# Tuning a nanobody against an NPCBM/NEW2 domain

The starting design was a 125-residue nanobody, modelled against strands and neighbouring loops of an NPCBM/NEW2 domain-containing protein from Streptomyces. Every structure and effect on binding here is a computed estimate, plausible perhaps, but never measured.

Target sequence: MGSVDLRGRTYPQSVSLRVDRDTLPANDVEYSLGGSWKRFVATIGVSDDSPTGGSLTFELNGDNRILYMQQLSKGDPRELRFAVAGMQTLKLKVKFTRGEYYDNYSHGVWGDARLEK

Starting nanobody: QVQLVESGGGVVQPGRSLRLSCAASGSTSGINNVGWYRQAPGKQRELVASILVNNGITNYADSVKGRFTISRDNSKNTMYLQMNSLKPEDTAVYYCYALLLDPLSPRSVESYEYWGQGTQVTVSS

Co-folded model of the target and the binder:
Amino acid sequence: MGSVDLRGRTYPQSVSLRVDRDTLPANDVEYSLGGSWKRFVATIGVSDDSPTGGSLTFELNGDNRILYMQQLSKGDPRELRFAVAGMQTLKLKVKFTRGEYYDNYSHGVWGDARLEK
Amino acid sequence: QVQLVESGGGVVQPGRSLRLSCAASGSTSGINNVGWYRQAPGKQRELVASILVNNGITNYADSVKGRFTISRDNSKNTMYLQMNSLKPEDTAVYYCYALLLDPLSPRSVESYEYWGQGTQVTVSS
Repeated sequence: MGSVDLRGRTYPQSVSLRVDRDTLPANDVEYSLGGSWKRFVATIGVSDDSPTGGSLTFELNGDNRILYMQQLSKGDPRELRFAVAGMQTLKLKVKFTRGEYYDNYSHGVWGDARLEK
Repeated sequence: QVQLVESGGGVVQPGRSLRLSCAASGSTSGINNVGWYRQAPGKQRELVASILVNNGITNYADSVKGRFTISRDNSKNTMYLQMNSLKPEDTAVYYCYALLLDPLSPRSVESYEYWGQGTQVTVSS
């Protein structure tokens, strides 16, 4: 977890997922929630220090269902406040958007990602 | 508020087909993700199929791939699950769900979930 900038704002407790077109076109992290949490909150976006151009697809999965899927370009972060009550697992996924690309790598960021009771 | 009503369940022989319908009513404009879960006796509820409204991306459980097809008619606020080549293992109560996204501001979104009451599907010789 570390500090990342999205649209000029710093997010000090972020999950940053690197993707690489040739070797790692998608990346994810999975958490065990144990049914103990009510809400997931994060600000998602392509990091400011990622190469210019293209977009990444962000996907939030809970218990193997897609809760949210959105294509985002640099400079267009989104705040998510998602109900996760009763869920056992949560997966944060980032991948290159199909049909777009100009650089080998990028960072999809889940800024200040946290669970709330 | 959204209400979901399933229909089309029943008792059928193995190898036959059924089509489930899920009609959504109420404040439906924010629906982003819809789909079907099922729960067999003594088991946890499991995802069967889902579809994202904005781009049509579908997801299927491995056990139903190639046999089940999810689709929707946005003009009627109705989604469907076509279930072909039914097996006894498909016996369960089938629930439709809808995930709504509420934009709090141009850069913020909150989610809400709604579930139907369920329709029984029984596949037996």

Numbering is sequential along each chain and follows no antibody scheme. The binder's CDR3 ran alongside a target strand, with R107, V109 and S111 making backbone hydrogen bonds to target E79 and R81. Binder L52, I57, L99 and L101 covered a hydrophobic patch formed by target I66, L67, Y68, M69 and F82. Beside it, target R65 met the binder's framework residues Y37 and L47 and formed a salt bridge with binder E113.

Each variant was built from, and compared with, the best design so far, called the reference.

## 1. N33M

The N33M variant's predicted binding fell short of the reference's. In CDR1, N33 had donated a hydrogen bond to the backbone of target I66. Methionine's side chain cannot do this, which may explain the loss, although the variant could not be placed reliably on the target. The swap was dropped.

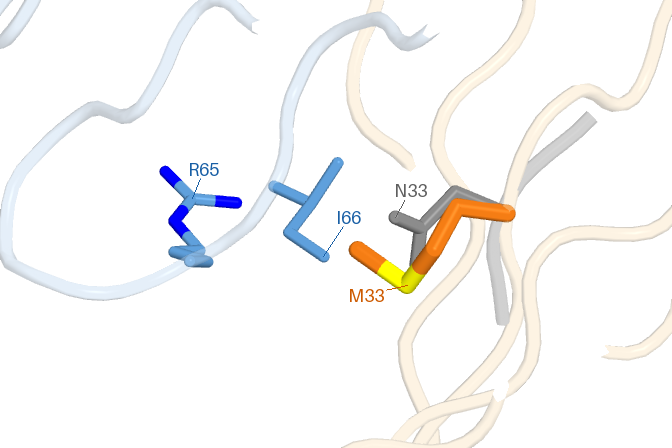
N33M laid onto the earlier pose near target R65 and I66, with the old side chain gray, the new one orange and target residues blue. The close-ups each come from a single predicted structure, whose polar contacts are dashed; the discussion ignores those that don't recur across predictions.

## 2. N33T

Once N33T was made, the modelled interaction weakened, and the binding geometry became uncertain. Threonine can form hydrogen bonds, but it is shorter than asparagine and may not have reached the backbone of target I66. Together, the two swaps suggested that both polarity and reach mattered, and N33 stayed.

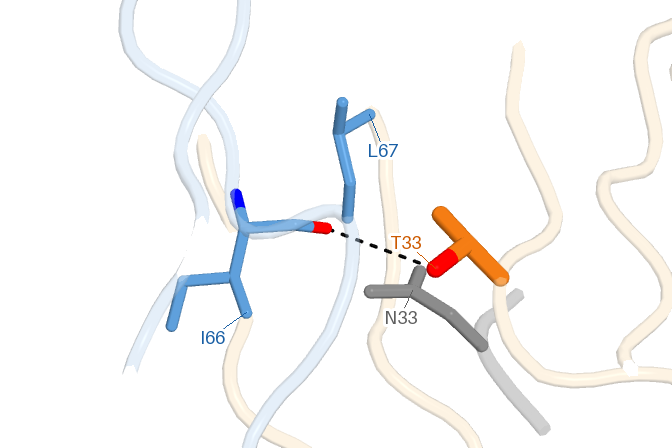
N33T with target I66 and L67.

## 3. P106L

With P106L, the complex was expected to be about as stable as before. Proline at this CDR3 position only grazed target R78, and leucine did the same. The larger hydrophobic side chain apparently found little to bury itself against, and the reference stood.

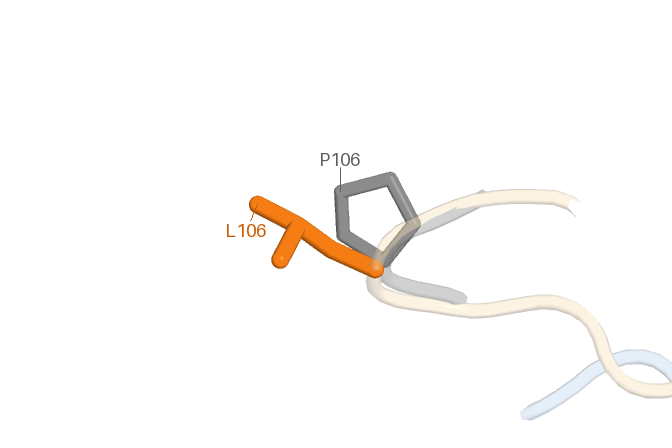
P106L, with no target residue near enough to be drawn.

## 4. S108G and S111F

Judged against the reference, S108G with S111F gave greatly diminished predicted binding. In CDR3, S108 had hydrogen-bonded to target E79, while S111 had paired with the backbone of target R81, rested against F82 and bonded to the backbone of A83.

No dependable arrangement emerged for the variant. Glycine may have loosened the strand, or phenylalanine may have crowded it, but the effects could not be separated. Neither swap was kept.

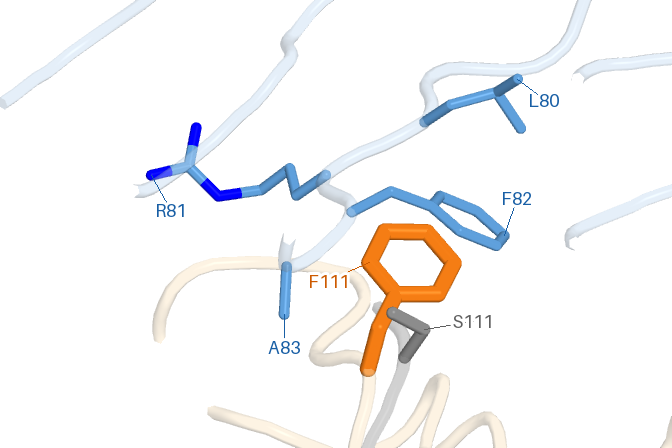
S111F laid onto the earlier pose, with target L80, R81, F82 and A83.

## 5. Y97E

The Y97E variant far outperformed the reference in predicted binding. At the base of CDR3, tyrosine had only brushed target R65, whereas glutamate formed a salt bridge with it. Binder E113 gave up its own bridge to that arginine, but binder N33 gained a hydrogen bond to it and S50 settled against it. Binder N59 also met target I66.

The arginine had thus changed acidic partners, and position 97 probably held it in a more complete pocket. This variant became the reference.

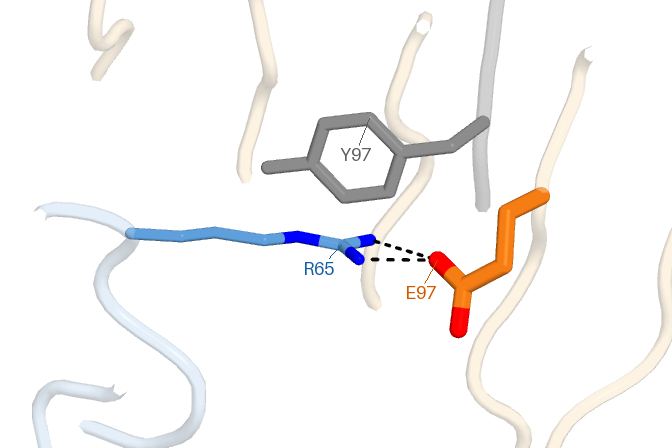
Y97E with target R65.

## 6. V34M and E97Y

Once V34M and E97Y were made, the computed interaction was undermined. In CDR1, V34 had lightly touched target R65, while M34 made no lasting target contact. The restored tyrosine lay against R65 but could not pair with its charge. Binder E113 resumed its salt bridge, and binder S50 and L99 lost their packing against the arginine.

Given variant 5, removing the glutamate was the likelier cause, though this pair alone could not establish that. The reference kept V34 and E97.

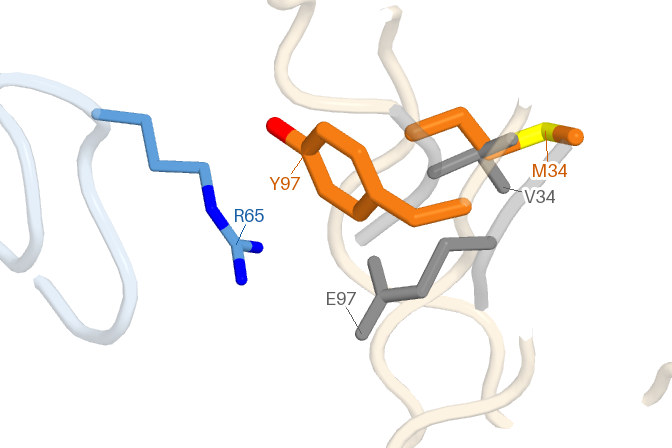
E97Y and V34M with target R65.

## 7. S108N and S111R

With S108N and S111R, the complex was predicted to be far less stable. The serines had bonded to target E79 and the backbone of A83, and the variant's placement was too uncertain to show what replaced those contacts. Asparagine is a modest change, while arginine brings length and positive charge beside target F82, so crowding at binder position 111 was plausible but unproven. Both swaps were discarded.

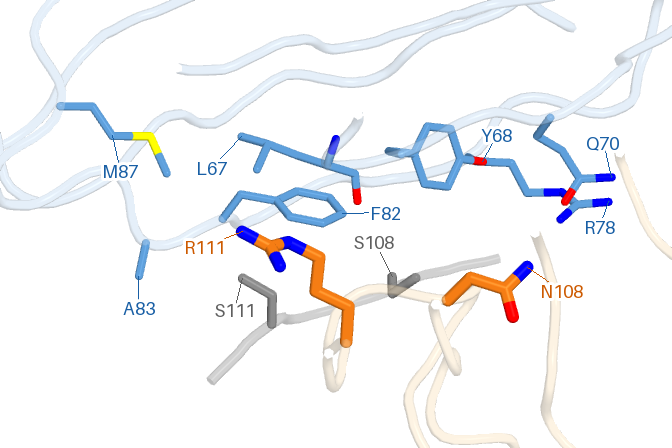
S111R and S108N with target L67, Y68, Q70, R78, F82, A83 and M87.

## 8. V34M

Judged against the reference, V34M alone made essentially no difference to predicted binding. Valine and methionine both merely skimmed target R65. This side chain usually faces a nanobody's core, which may explain the indifference. The result also pointed to E97Y as the source of the loss in variant 6. V34 was retained.

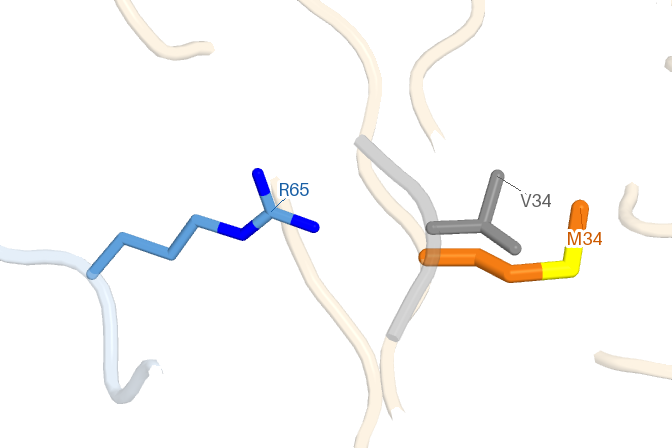
V34M with target R65.

## 9. G35I

The G35I variant's modelled binding fell far below the reference's. G35, in CDR1, had made only marginal contact with target R65, and with isoleucine no convincing complex was found. Glycine's lack of a side chain probably left room for the arginine and the binder residues around it, so a position with little contact could still matter. G35 stayed.

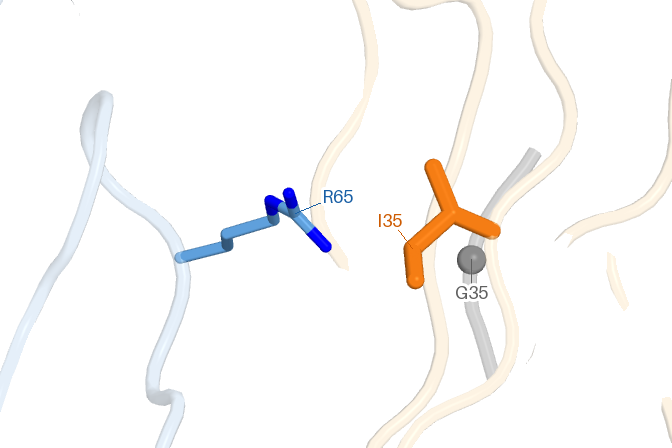
G35I with target R65.

## 10. S111F

Once S111F was made alone, the predicted interaction weakened. Phenylalanine preserved the backbone pairing with target R81 and the contact with F82, but lost the hydrogen bond to the backbone of A83. Binder L101 also lost its packing against target F82.

The ring seemingly removed a useful hydroxyl and disturbed a neighbour, and it was not kept. The loss was milder than in variant 4, but the references differed, so the gap could not be assigned to S108G.

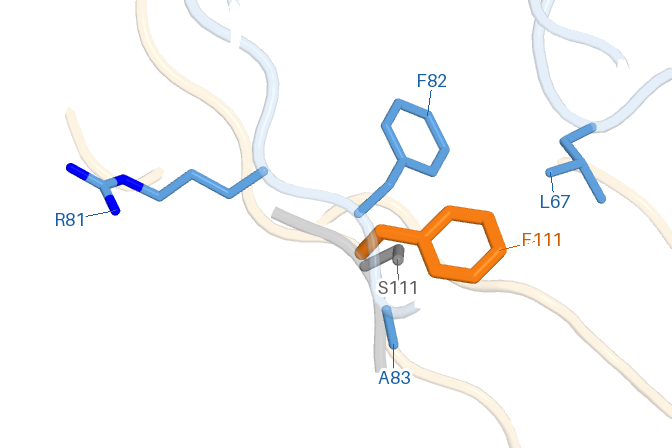
S111F with target L67, R81, F82 and A83.

## 11. P106E

With P106E, the complex was expected to remain about as stable. Proline had sat at the fringe of target R78, yet glutamate formed neither a salt bridge nor any other persistent target contact. As with leucine, the side chain was probably too exposed to contribute. The reference was unchanged.

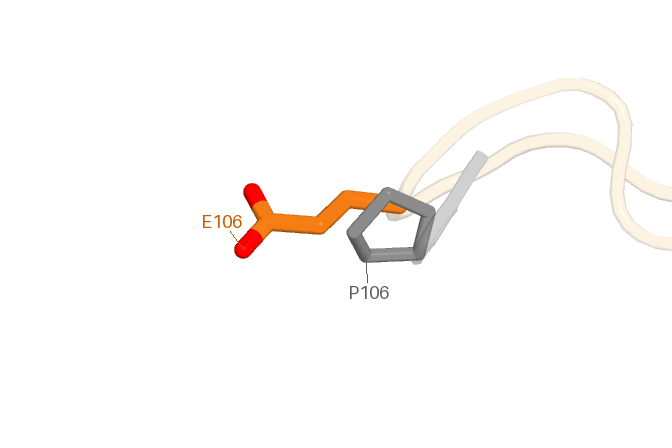
P106E, with no target residue close enough to be shown.

## 12. L52Y and L104R

Judged against the reference, L52Y with L104R conferred improved predicted binding. In CDR2, L52 had rested on target I66. Tyrosine spread across target I66, Y68 and M69 and hydrogen-bonded to the backbone of M69. In CDR3, L104 had scarcely reached target R81, and arginine held no steady contact.

Binder I57 shifted from target M69 to I66, while binder N59 and L99 lost their packing against target I66 and L67, respectively. The contacts favored tyrosine as the explanation, but neither swap was tested alone. Both entered the new reference.

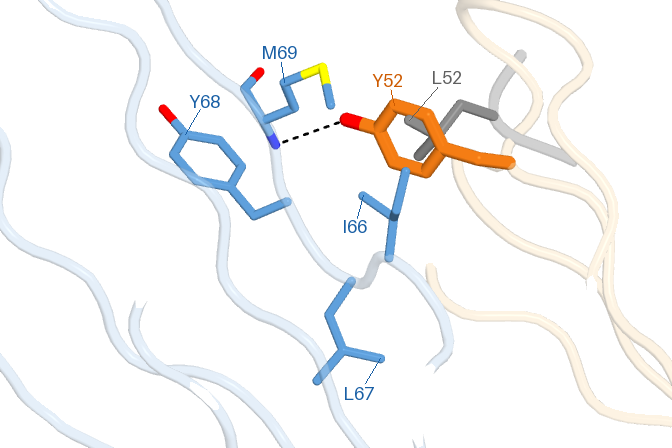
L52Y with target I66, L67, Y68 and M69.

## 13. I57T

The I57T variant's computed binding roughly paralleled the reference's. Threonine, branched like isoleucine, still lay against target I66, which may have been all this CDR2 position needed. Binder S108 lost its hydrogen bond to target E79, and binder V109 its packing against target L80, at no evident cost. The reference kept I57.

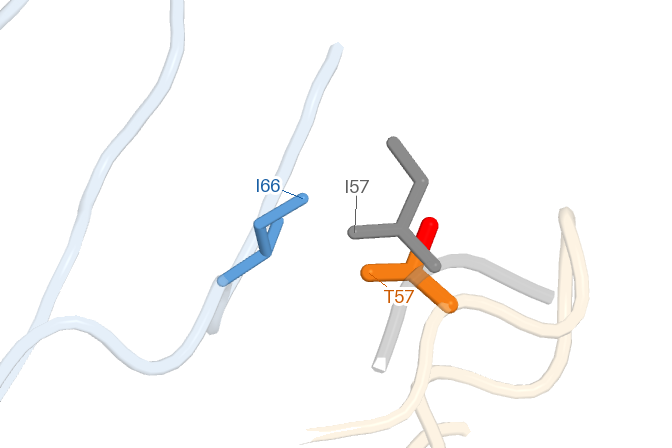
I57T with target I66.

## 14. L99Q

Once L99Q was made, the modelled interaction was strengthened. This CDR3 leucine had by now only glancing contact with target R65 and L67, whereas glutamine hydrogen-bonded to the backbone of target A83. Binder N33 exchanged its bond to the backbone of target I66 for one to that of L67, and gained a backbone hydrogen bond with target R65.

An underused hydrophobic group had apparently given way to an amide able to reach a polar partner. This variant became the reference.

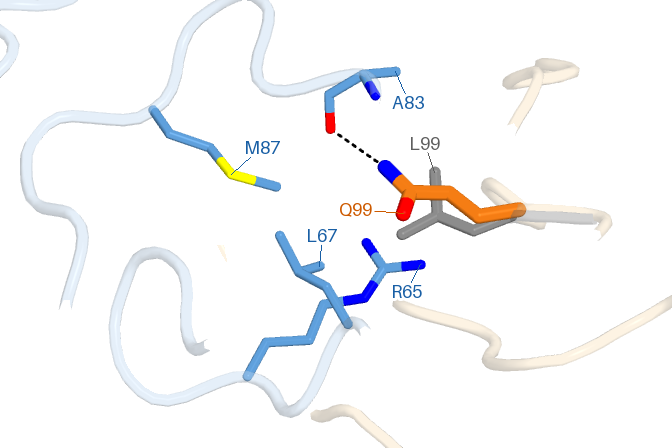
L99Q with target R65, L67, A83 and M87.

## 15. V34M

With V34M added to the updated reference, the complex was predicted to be about as stable as before. Either residue only grazed target R65, as in variant 8. Binder N59 gained packing against target N64 without a clear benefit, and the swap was left out.

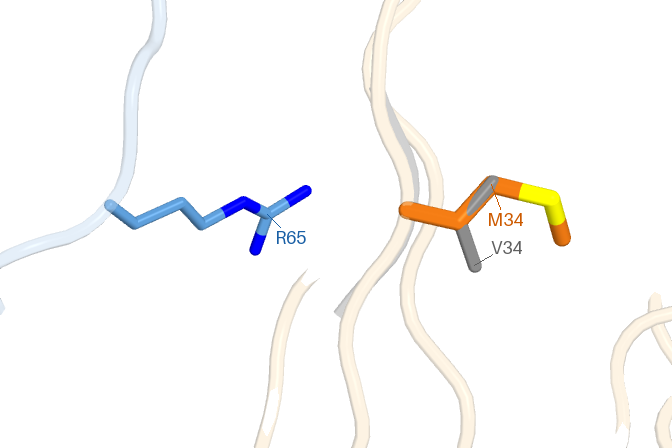
V34M beside target R65.

## The final design and what the target wants

The best design came from variant 14 and carried L52Y, Y97E, L99Q and L104R. Its predicted binding was far better than the starting design's, with moderate confidence in the modelled interface.

Final nanobody: QVQLVESGGGVVQPGRSLRLSCAASGSTSGINNVGWYRQAPGKQRELVASIYVNNGITNYADSVKGRFTISRDNSKNTMYLQMNSLKPEDTAVYYCEAQLLDPRSPRSVESYEYWGQGTQVTVSS

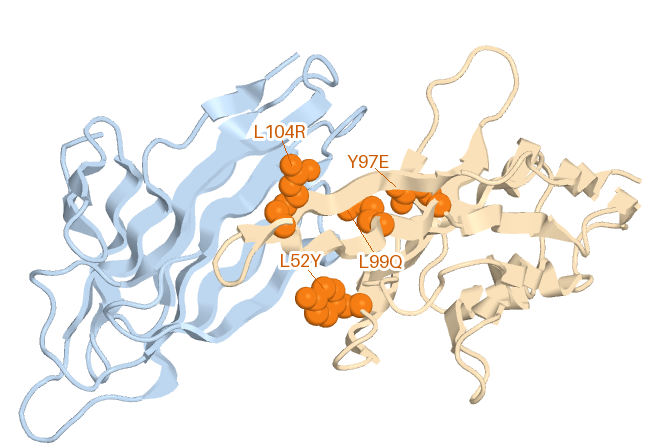
The final complex, with the target pale blue, the binder pale orange and the side chains changed from the start as orange spheres.

The predictions favored a binder that enclosed target R65, using an acid at position 97, hydrogen bonds from N33 and Y37, and packing from L47 and S50. They also favored covering the target's hydrophobic patch with binder Y52, L101 and V109, with either isoleucine or threonine at 57. The target's backbone mattered too: binder residues 107, 109 and 111 paired with its strand, while glutamine at 99 and serine at 111 bonded to the backbone of target A83.

The swaps tried at binder positions 34 and 106 offered no predicted gain. The predictions argued against removing the acid at 97, replacing N33 with methionine or threonine, filling the space at G35, or putting a bulky side chain at 111.